Researcher: The target is a DUF892 family protein from Tilletia, and the binder is a minibinder of 74 residues.

Target sequence: MPITFDQVQTGLRSLSDRNATITQITNQINVMNTIFQGPKLAQELTGYCQQMSTELLQPLSDEKGTVTDPAKASAVVESVKTFVTVAKKRNDIIVGKFGLLSMFAFHHPVGAALRAMEASGDCLLNQLIGYVPSQAEQLKNLAAEWNTSTEAAVKVYSPTPF

Starting binder: QTLHLSPLTPAELARFREILQAEDPDALYLFINDVYKKEVGYDDPDDLLEPDHPLFIQAFVQAFAQFYEAEANQ

Predicted starting complex, target first:
Amino acid sequence: MPITFDQVQTGLRSLSDRNATITQITNQINVMNTIFQGPKLAQELTGYCQQMSTELLQPLSDEKGTVTDPAKASAVVESVKTFVTVAKKRNDIIVGKFGLLSMFAFHHPVGAALRAMEASGDCLLNQLIGYVPSQAEQLKNLAAEWNTSTEAAVKVYSPTPF
Amino acid sequence: QTLHLSPLTPAELARFREILQAEDPDALYLFINDVYKKEVGYDDPDDLLEPDHPLFIQAFVQAFAQFYEAEANQ
């Protein structure tokens, strides 16, 4: 059964709201709560990836469907713009907490979750390009913005090879 | 300028466990200052290191590493 337009919009909005929540949780991390909040951040990022997969990526991959209506196509693009914007802010805030998290080695599980998120988000944005073919150019640009921001965060949290 | 924290006693490890289970940042702050002051031989209860002080952070990281090691040996 193909994913509906309403399910796509609901999923993108829910993920955008969850990105804002992750940003808020991450902003509150300080020296005294790092040992409590570091594992919680990793868990929230993992749960975010699971939600993305369950609500959007799997349904978009499993069933063929496209949006041809111009109003619906435009609405999906606007939802993706919001999704990318809040994800970029989330990534920036997580990068800013690397110092605190690395003091207690929590950069390892956060880094693993960020790599999973990079892979899942790339797949989702590619599925959305196919979902709204009339807007493929705009969606490719948004996917590039997502990938650039997420790759930068992954690089900060990567165990650098020697 | 570099702290090398002595092993925590069993009583200190038990107190640390209780603080971590309660997720009590104020108790944690005071506990790390107690551990630091014991290590350096200092006894003024009103003279506390701020959380961003390098020696506080060293005491905290080392105490947590000791606690983690003690739990892993169970």

What does the site look like?

Modeller: It is mostly helical and hydrophobic. One stretch of the target supplies V31, M32, I35, F36 and P39, along with the polar N33 and K40, and another supplies M103, F104, A105 and F106. Every structure and every effect on binding here comes from computation, with no experiment behind it.

Researcher: Take each mutant against the parent, meaning the best design so far. Binder Y29, in helix 2, rests on target M32. What does Y29->W do?

Modeller: It ranks about level, so the parent stays. Tryptophan only grazes M32, and its larger ring seems to add nothing useful.

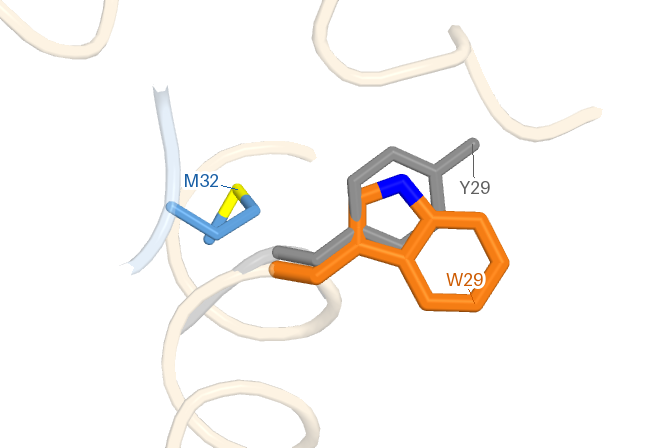
Y29->W beside target M32, with the old side chain gray, the new one orange and target residues blue. The close-ups each come from a single predicted structure, whose polar contacts are dashed; only those that persist from model to model count as bonds in the text.

Researcher: In helix 1, L20 lies against target I35 and F36. How about L20->P?

Modeller: That mutant ranks far lower, and no reliable bound arrangement emerges. Proline lacks the backbone NH that a helix needs, so it probably distorts helix 1 while also removing leucine's hydrophobic contact.

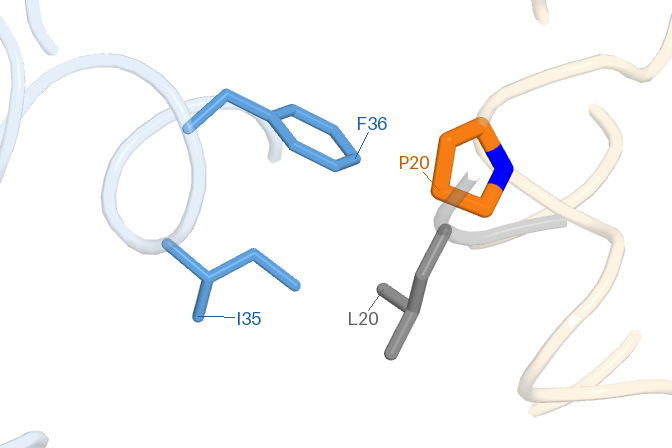
L20->P laid onto the parent's pose, with target I35 and F36.

Researcher: The binder's loop residue E23 touches target F36 and forms a salt bridge with K40. What happens with E23->W?

Modeller: It ranks far lower, with its placement on the target uncertain. Tryptophan cannot pair with lysine's charge, and this parent may depend on that pairing.

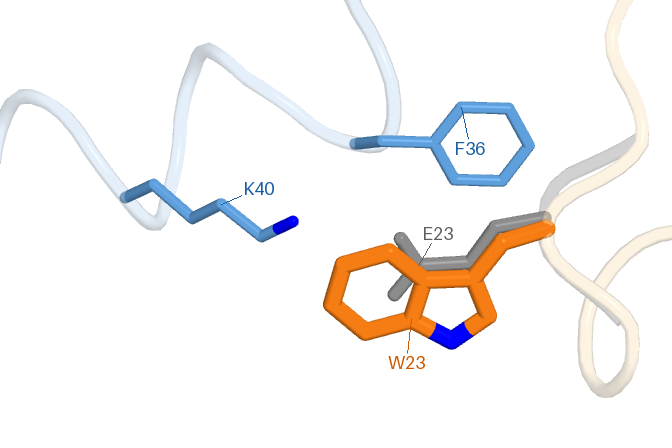
E23->W overlaid on the parent's pose, with target F36 and K40.

Researcher: And E23->Y, replacing the same glutamate by target F36 and K40?

Modeller: Far lower as well, again without a dependable pose. Tyrosine offers a hydroxyl but no negative charge, which apparently is not enough in this parent.

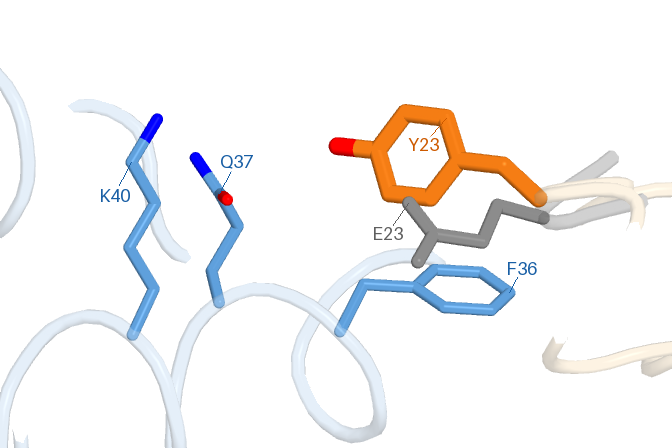
E23->Y with target F36, Q37 and K40.

Researcher: F64, in helix 3, sits against target I35 and F104. How does F64->Y fare?

Modeller: The ranking hardly moves, and phenylalanine stays. Tyrosine touches the same residues, which suggests that the ring does the work and the hydroxyl is simply tolerated.

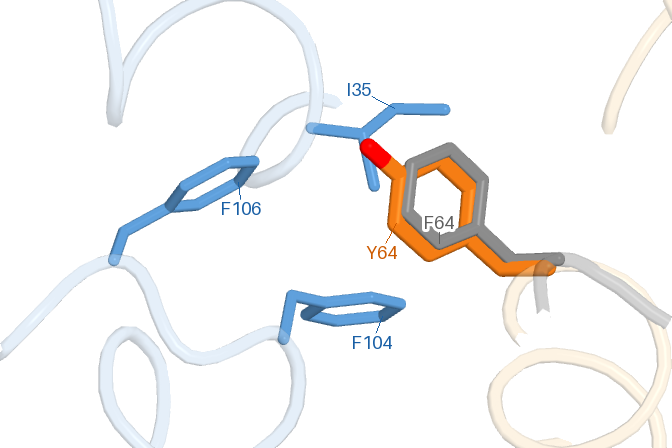
F64->Y with target I35, F104 and F106.

Researcher: P51, in a binder loop, meets target V31 and M32. What about P51->W?

Modeller: It ranks far below the parent and cannot be placed with confidence. Proline is compact and restricts the backbone, so tryptophan may both crowd the contact and loosen the loop.

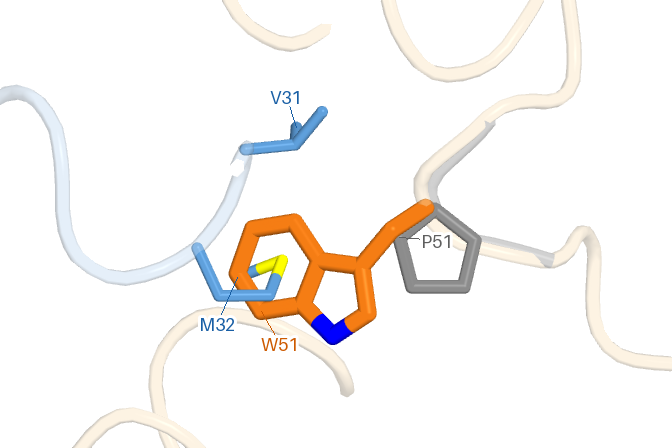
P51->W laid onto the parent's pose, with target V31 and M32.

Researcher: Now E23->R together with D24->N. The glutamate contacts target F36 and K40, while its loop neighbour D24 only brushes F36.

Modeller: The pair ranks far lower, leaving no trustworthy pose. Two negative charges go and a positive one arrives near target K40, so repulsion is plausible, though neither change can be blamed alone.

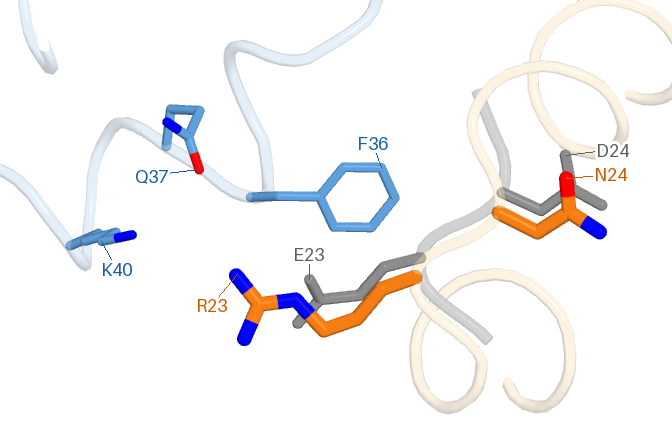
E23->R and D24->N with target F36, Q37 and K40.

Researcher: What about Y29->H with F64->H? The old rings cover target M32 and target I35 and F104, respectively.

Modeller: This mutant ranks lower, and its contacts are uncertain. Histidine is smaller and more polar than either residue, so it likely covers hydrophobic surface less well. Which position matters more is unresolved.

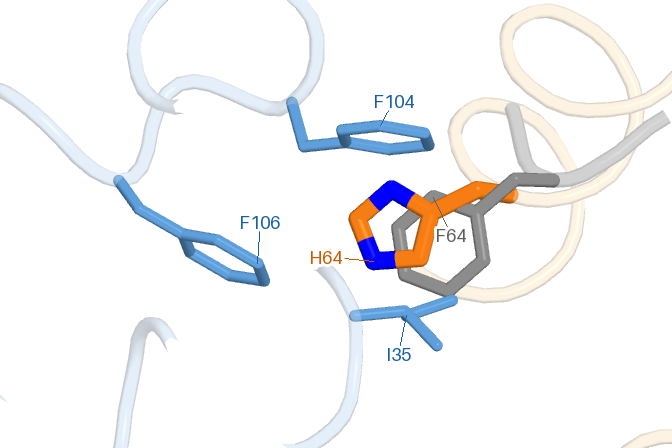
F64->H with target I35, F104 and F106.

Researcher: P25, in helix 2, makes only glancing contact with target M32. What comes of P25->E?

Modeller: It ranks far higher and becomes the parent. E25 lies against target N33 and F36, and binder F64 now also reaches target F106. Removing proline may let helix 2 settle better against the site, so the gain need not come from the charge.

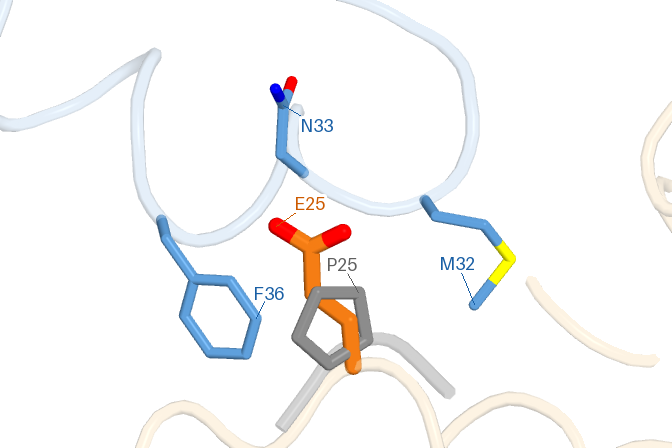
P25->E with target M32, N33 and F36.

Researcher: Next are I57->Q and Y68->R, both in helix 3. I57 touches target V31 and M103, and Y68 has no consistent target contact.

Modeller: Together they rank higher, and both are carried forward. Q57 keeps isoleucine's partners, while R68 donates a hydrogen bond to the backbone of target F104. Arginine's long reach may add a polar anchor beside the hydrophobic patch, but the credit cannot be divided between the changes.

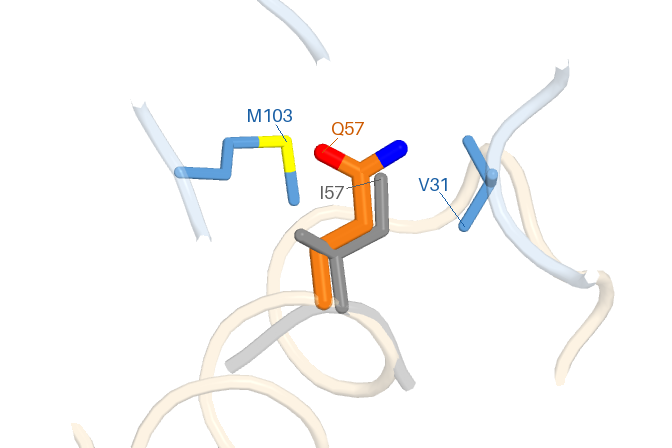
I57->Q with target V31 and M103.

Researcher: F56, also in helix 3, presses on target M32. How does F56->Y compare?

Modeller: It ranks far lower, and the prediction gives no convincing complex. The only addition is a hydroxyl, which may be buried without room or a hydrogen-bond partner.

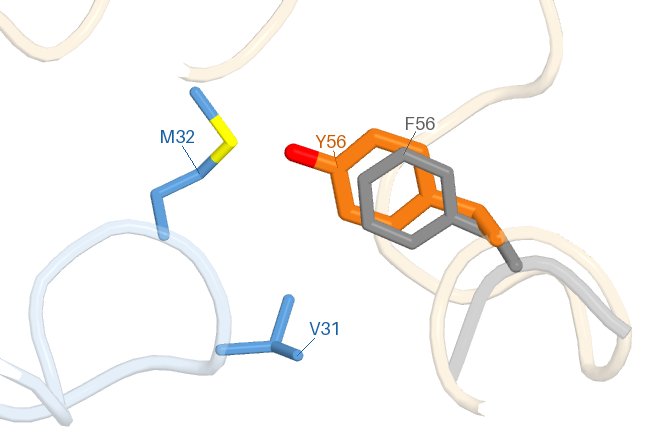
F56->Y with target V31 and M32.

Researcher: Binder Q57 now sits on target V31 and M103. What does Q57->W give?

Modeller: A mutant that ranks far lower. Tryptophan reaches the same residues, but binder F60 loses its contact with target M32. The bulky ring may shift helix 3 and spoil a neighbour's fit.

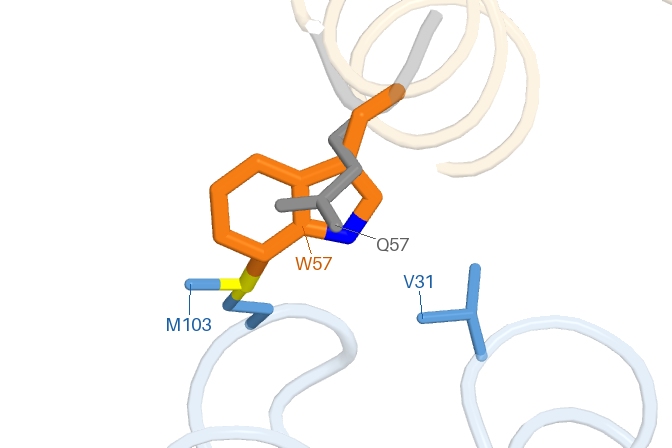
Q57->W with target V31 and M103.

Researcher: In the current parent, E25 in helix 2 leans on target N33. And E25->V?

Modeller: The two rank about equally, so glutamate remains. Valine touches target M32 instead. That such different side chains do equally well supports the idea that losing proline was what mattered here.

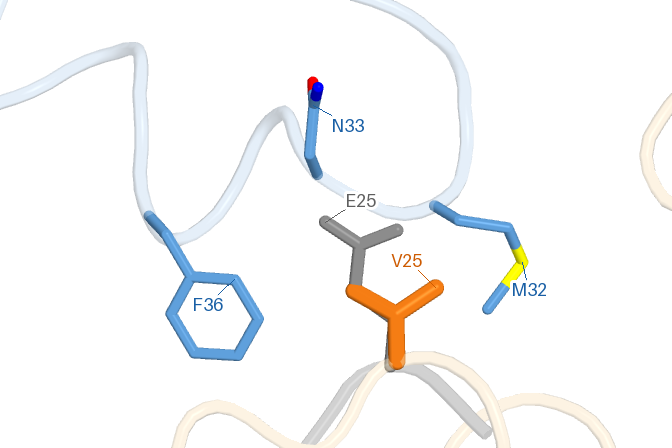
E25->V with target M32, N33 and F36.

Researcher: Binder F64 now contacts target I35, F104 and F106. How does F64->Y do in this setting?

Modeller: It ranks alongside the parent and is not adopted. Tyrosine keeps I35 and F104 but loses F106, so that contact may contribute little by itself.

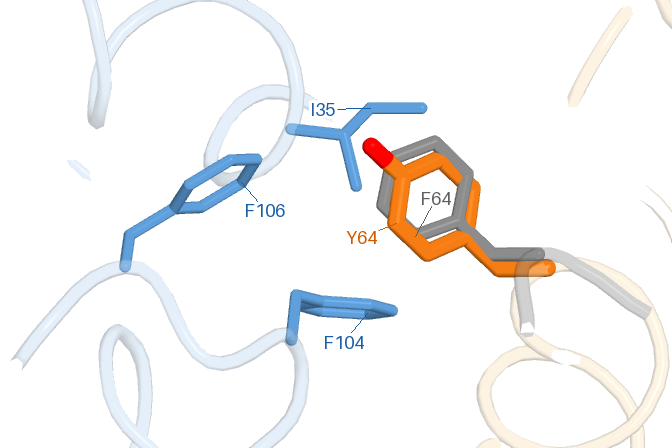
F64->Y with target I35, F104 and F106.

Researcher: V61, in helix 3, nestles against target M103 and F104. What about V61->M?

Modeller: That ranks lower. Methionine holds on to M103 but no longer meets F104. Short, branched valine probably fills this space better than a long, flexible chain.

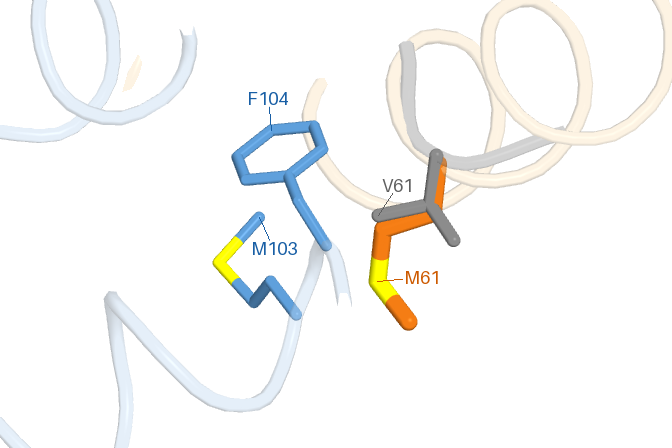
V61->M with target M103 and F104.

Researcher: Consider L28->W with Y29->M in helix 2. L28 contacts target M32, I35 and F36, and Y29 contacts M32.

Modeller: The combination ranks far lower. Both positions keep their partners, and W28 adds target F104 and a hydrogen bond to the M32 backbone. Elsewhere, binder F56 and F60 gain target F104 and F106, respectively, and binder E25 moves from N33 to M32. However, binder L20 loses target I35, and binder P51 loses M32. The changes seem to reseat the binder, with the new contacts failing to repay the disturbed fit.

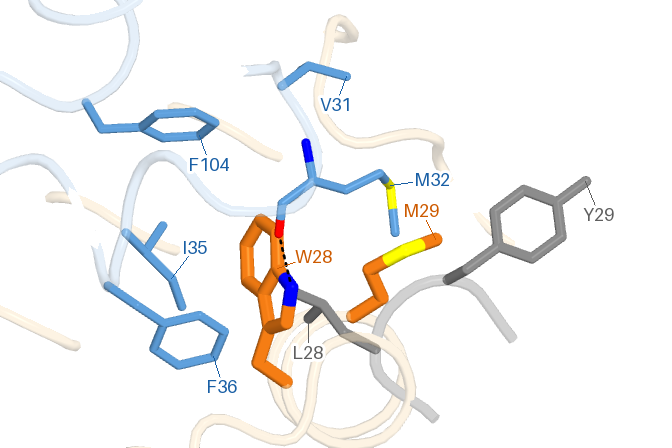
L28->W and Y29->M with target V31, M32, I35, F36 and F104.

Researcher: Back in helix 1, L20 still lies on target I35 and F36. What does L20->Y do?

Modeller: It ranks higher, making it the new parent. Tyrosine keeps both contacts, and binder F16 now meets target I35. An aromatic ring may cover this patch more fully while preserving the helix.

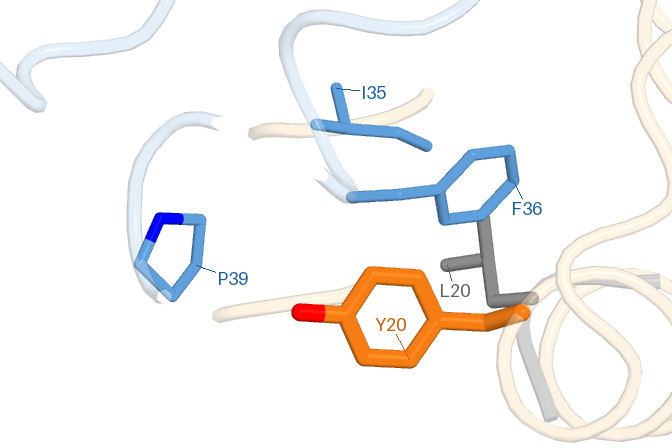
L20->Y with target I35, F36 and P39.

Researcher: Then F16->V with L28->V? F16, in helix 1, touches target I35, and L28 touches target M32, I35 and F36.

Modeller: This pair ranks far below the parent. V16 has no stable target contact, and V28 keeps only M32 and F36, although binder E25 gains a hydrogen bond to target N33. Both shorter side chains withdraw from I35, a likely cause, but their separate costs are unknown.

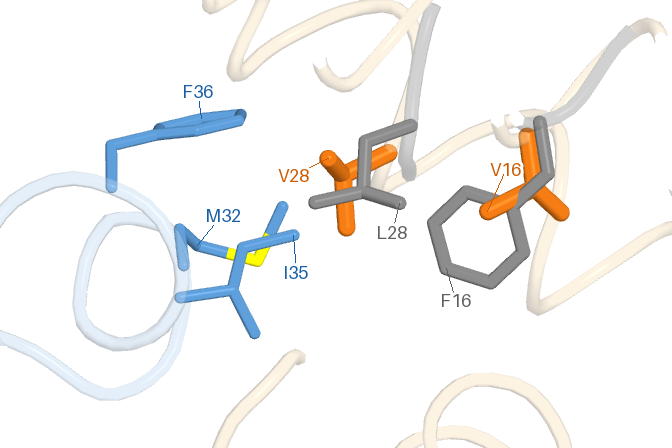
F16->V and L28->V with target M32, I35 and F36.

Researcher: Binder E23 still touches target F36 and pairs with K40. What does E23->Y do on this parent?

Modeller: It ranks about the same, and glutamate is retained. Tyrosine rests on F36 without the salt bridge. The same change ranked far lower in the starting binder, so the interface may now have enough support elsewhere to spare that pairing. The contacts alone do not settle it.

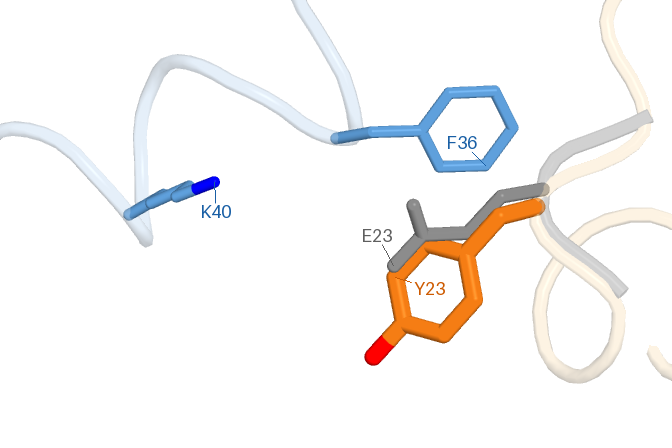
E23->Y with target F36 and K40.

Researcher: Which design is best overall?

Modeller: The one carrying L20->Y, P25->E, I57->Q and Y68->R. It ranks far higher than the start, and its interface is predicted with confidence.

Final binder: QTLHLSPLTPAELARFREIYQAEDEDALYLFINDVYKKEVGYDDPDDLLEPDHPLFQQAFVQAFAQFREAEANQ

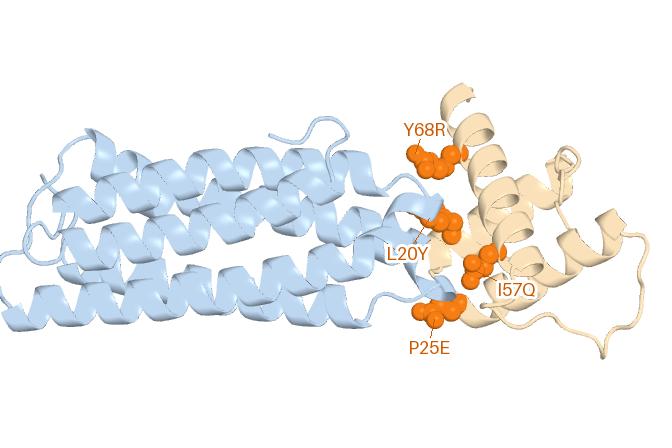
The final complex, with the target pale blue, the binder pale orange and side chains that differ from the start as orange spheres.

Researcher: So what does this target want from a binder?

Modeller: The predictions favor closely fitted hydrophobic cover over both stretches of the site. Binder F16, Y20 and L28 gather around target I35, with Y20 and L28 also covering F36. Binder Y29, P51 and F56 meet target M32, while F60, V61 and F64 cover target F104. Tyrosine is preferred over leucine at binder position 20, phenylalanine over tyrosine at 56, and valine over methionine at 61. Position 64 accepts phenylalanine or tyrosine, and 29 accepts tyrosine or tryptophan.

Around that core, they favor glutamate or valine over proline at 25, and Q57 together with R68, which reaches the target backbone. Glutamate at 23, facing target K40, is the safest choice, though its importance depends on the rest of the binder.

They argue against proline at 20, tryptophan at 51 or 57, and the paired changes that shrink 16 and 28, put histidine at 29 and 64, or combine W28 with M29. Extra bulk and extra contacts appear to help only when the neighbouring residues keep their fit.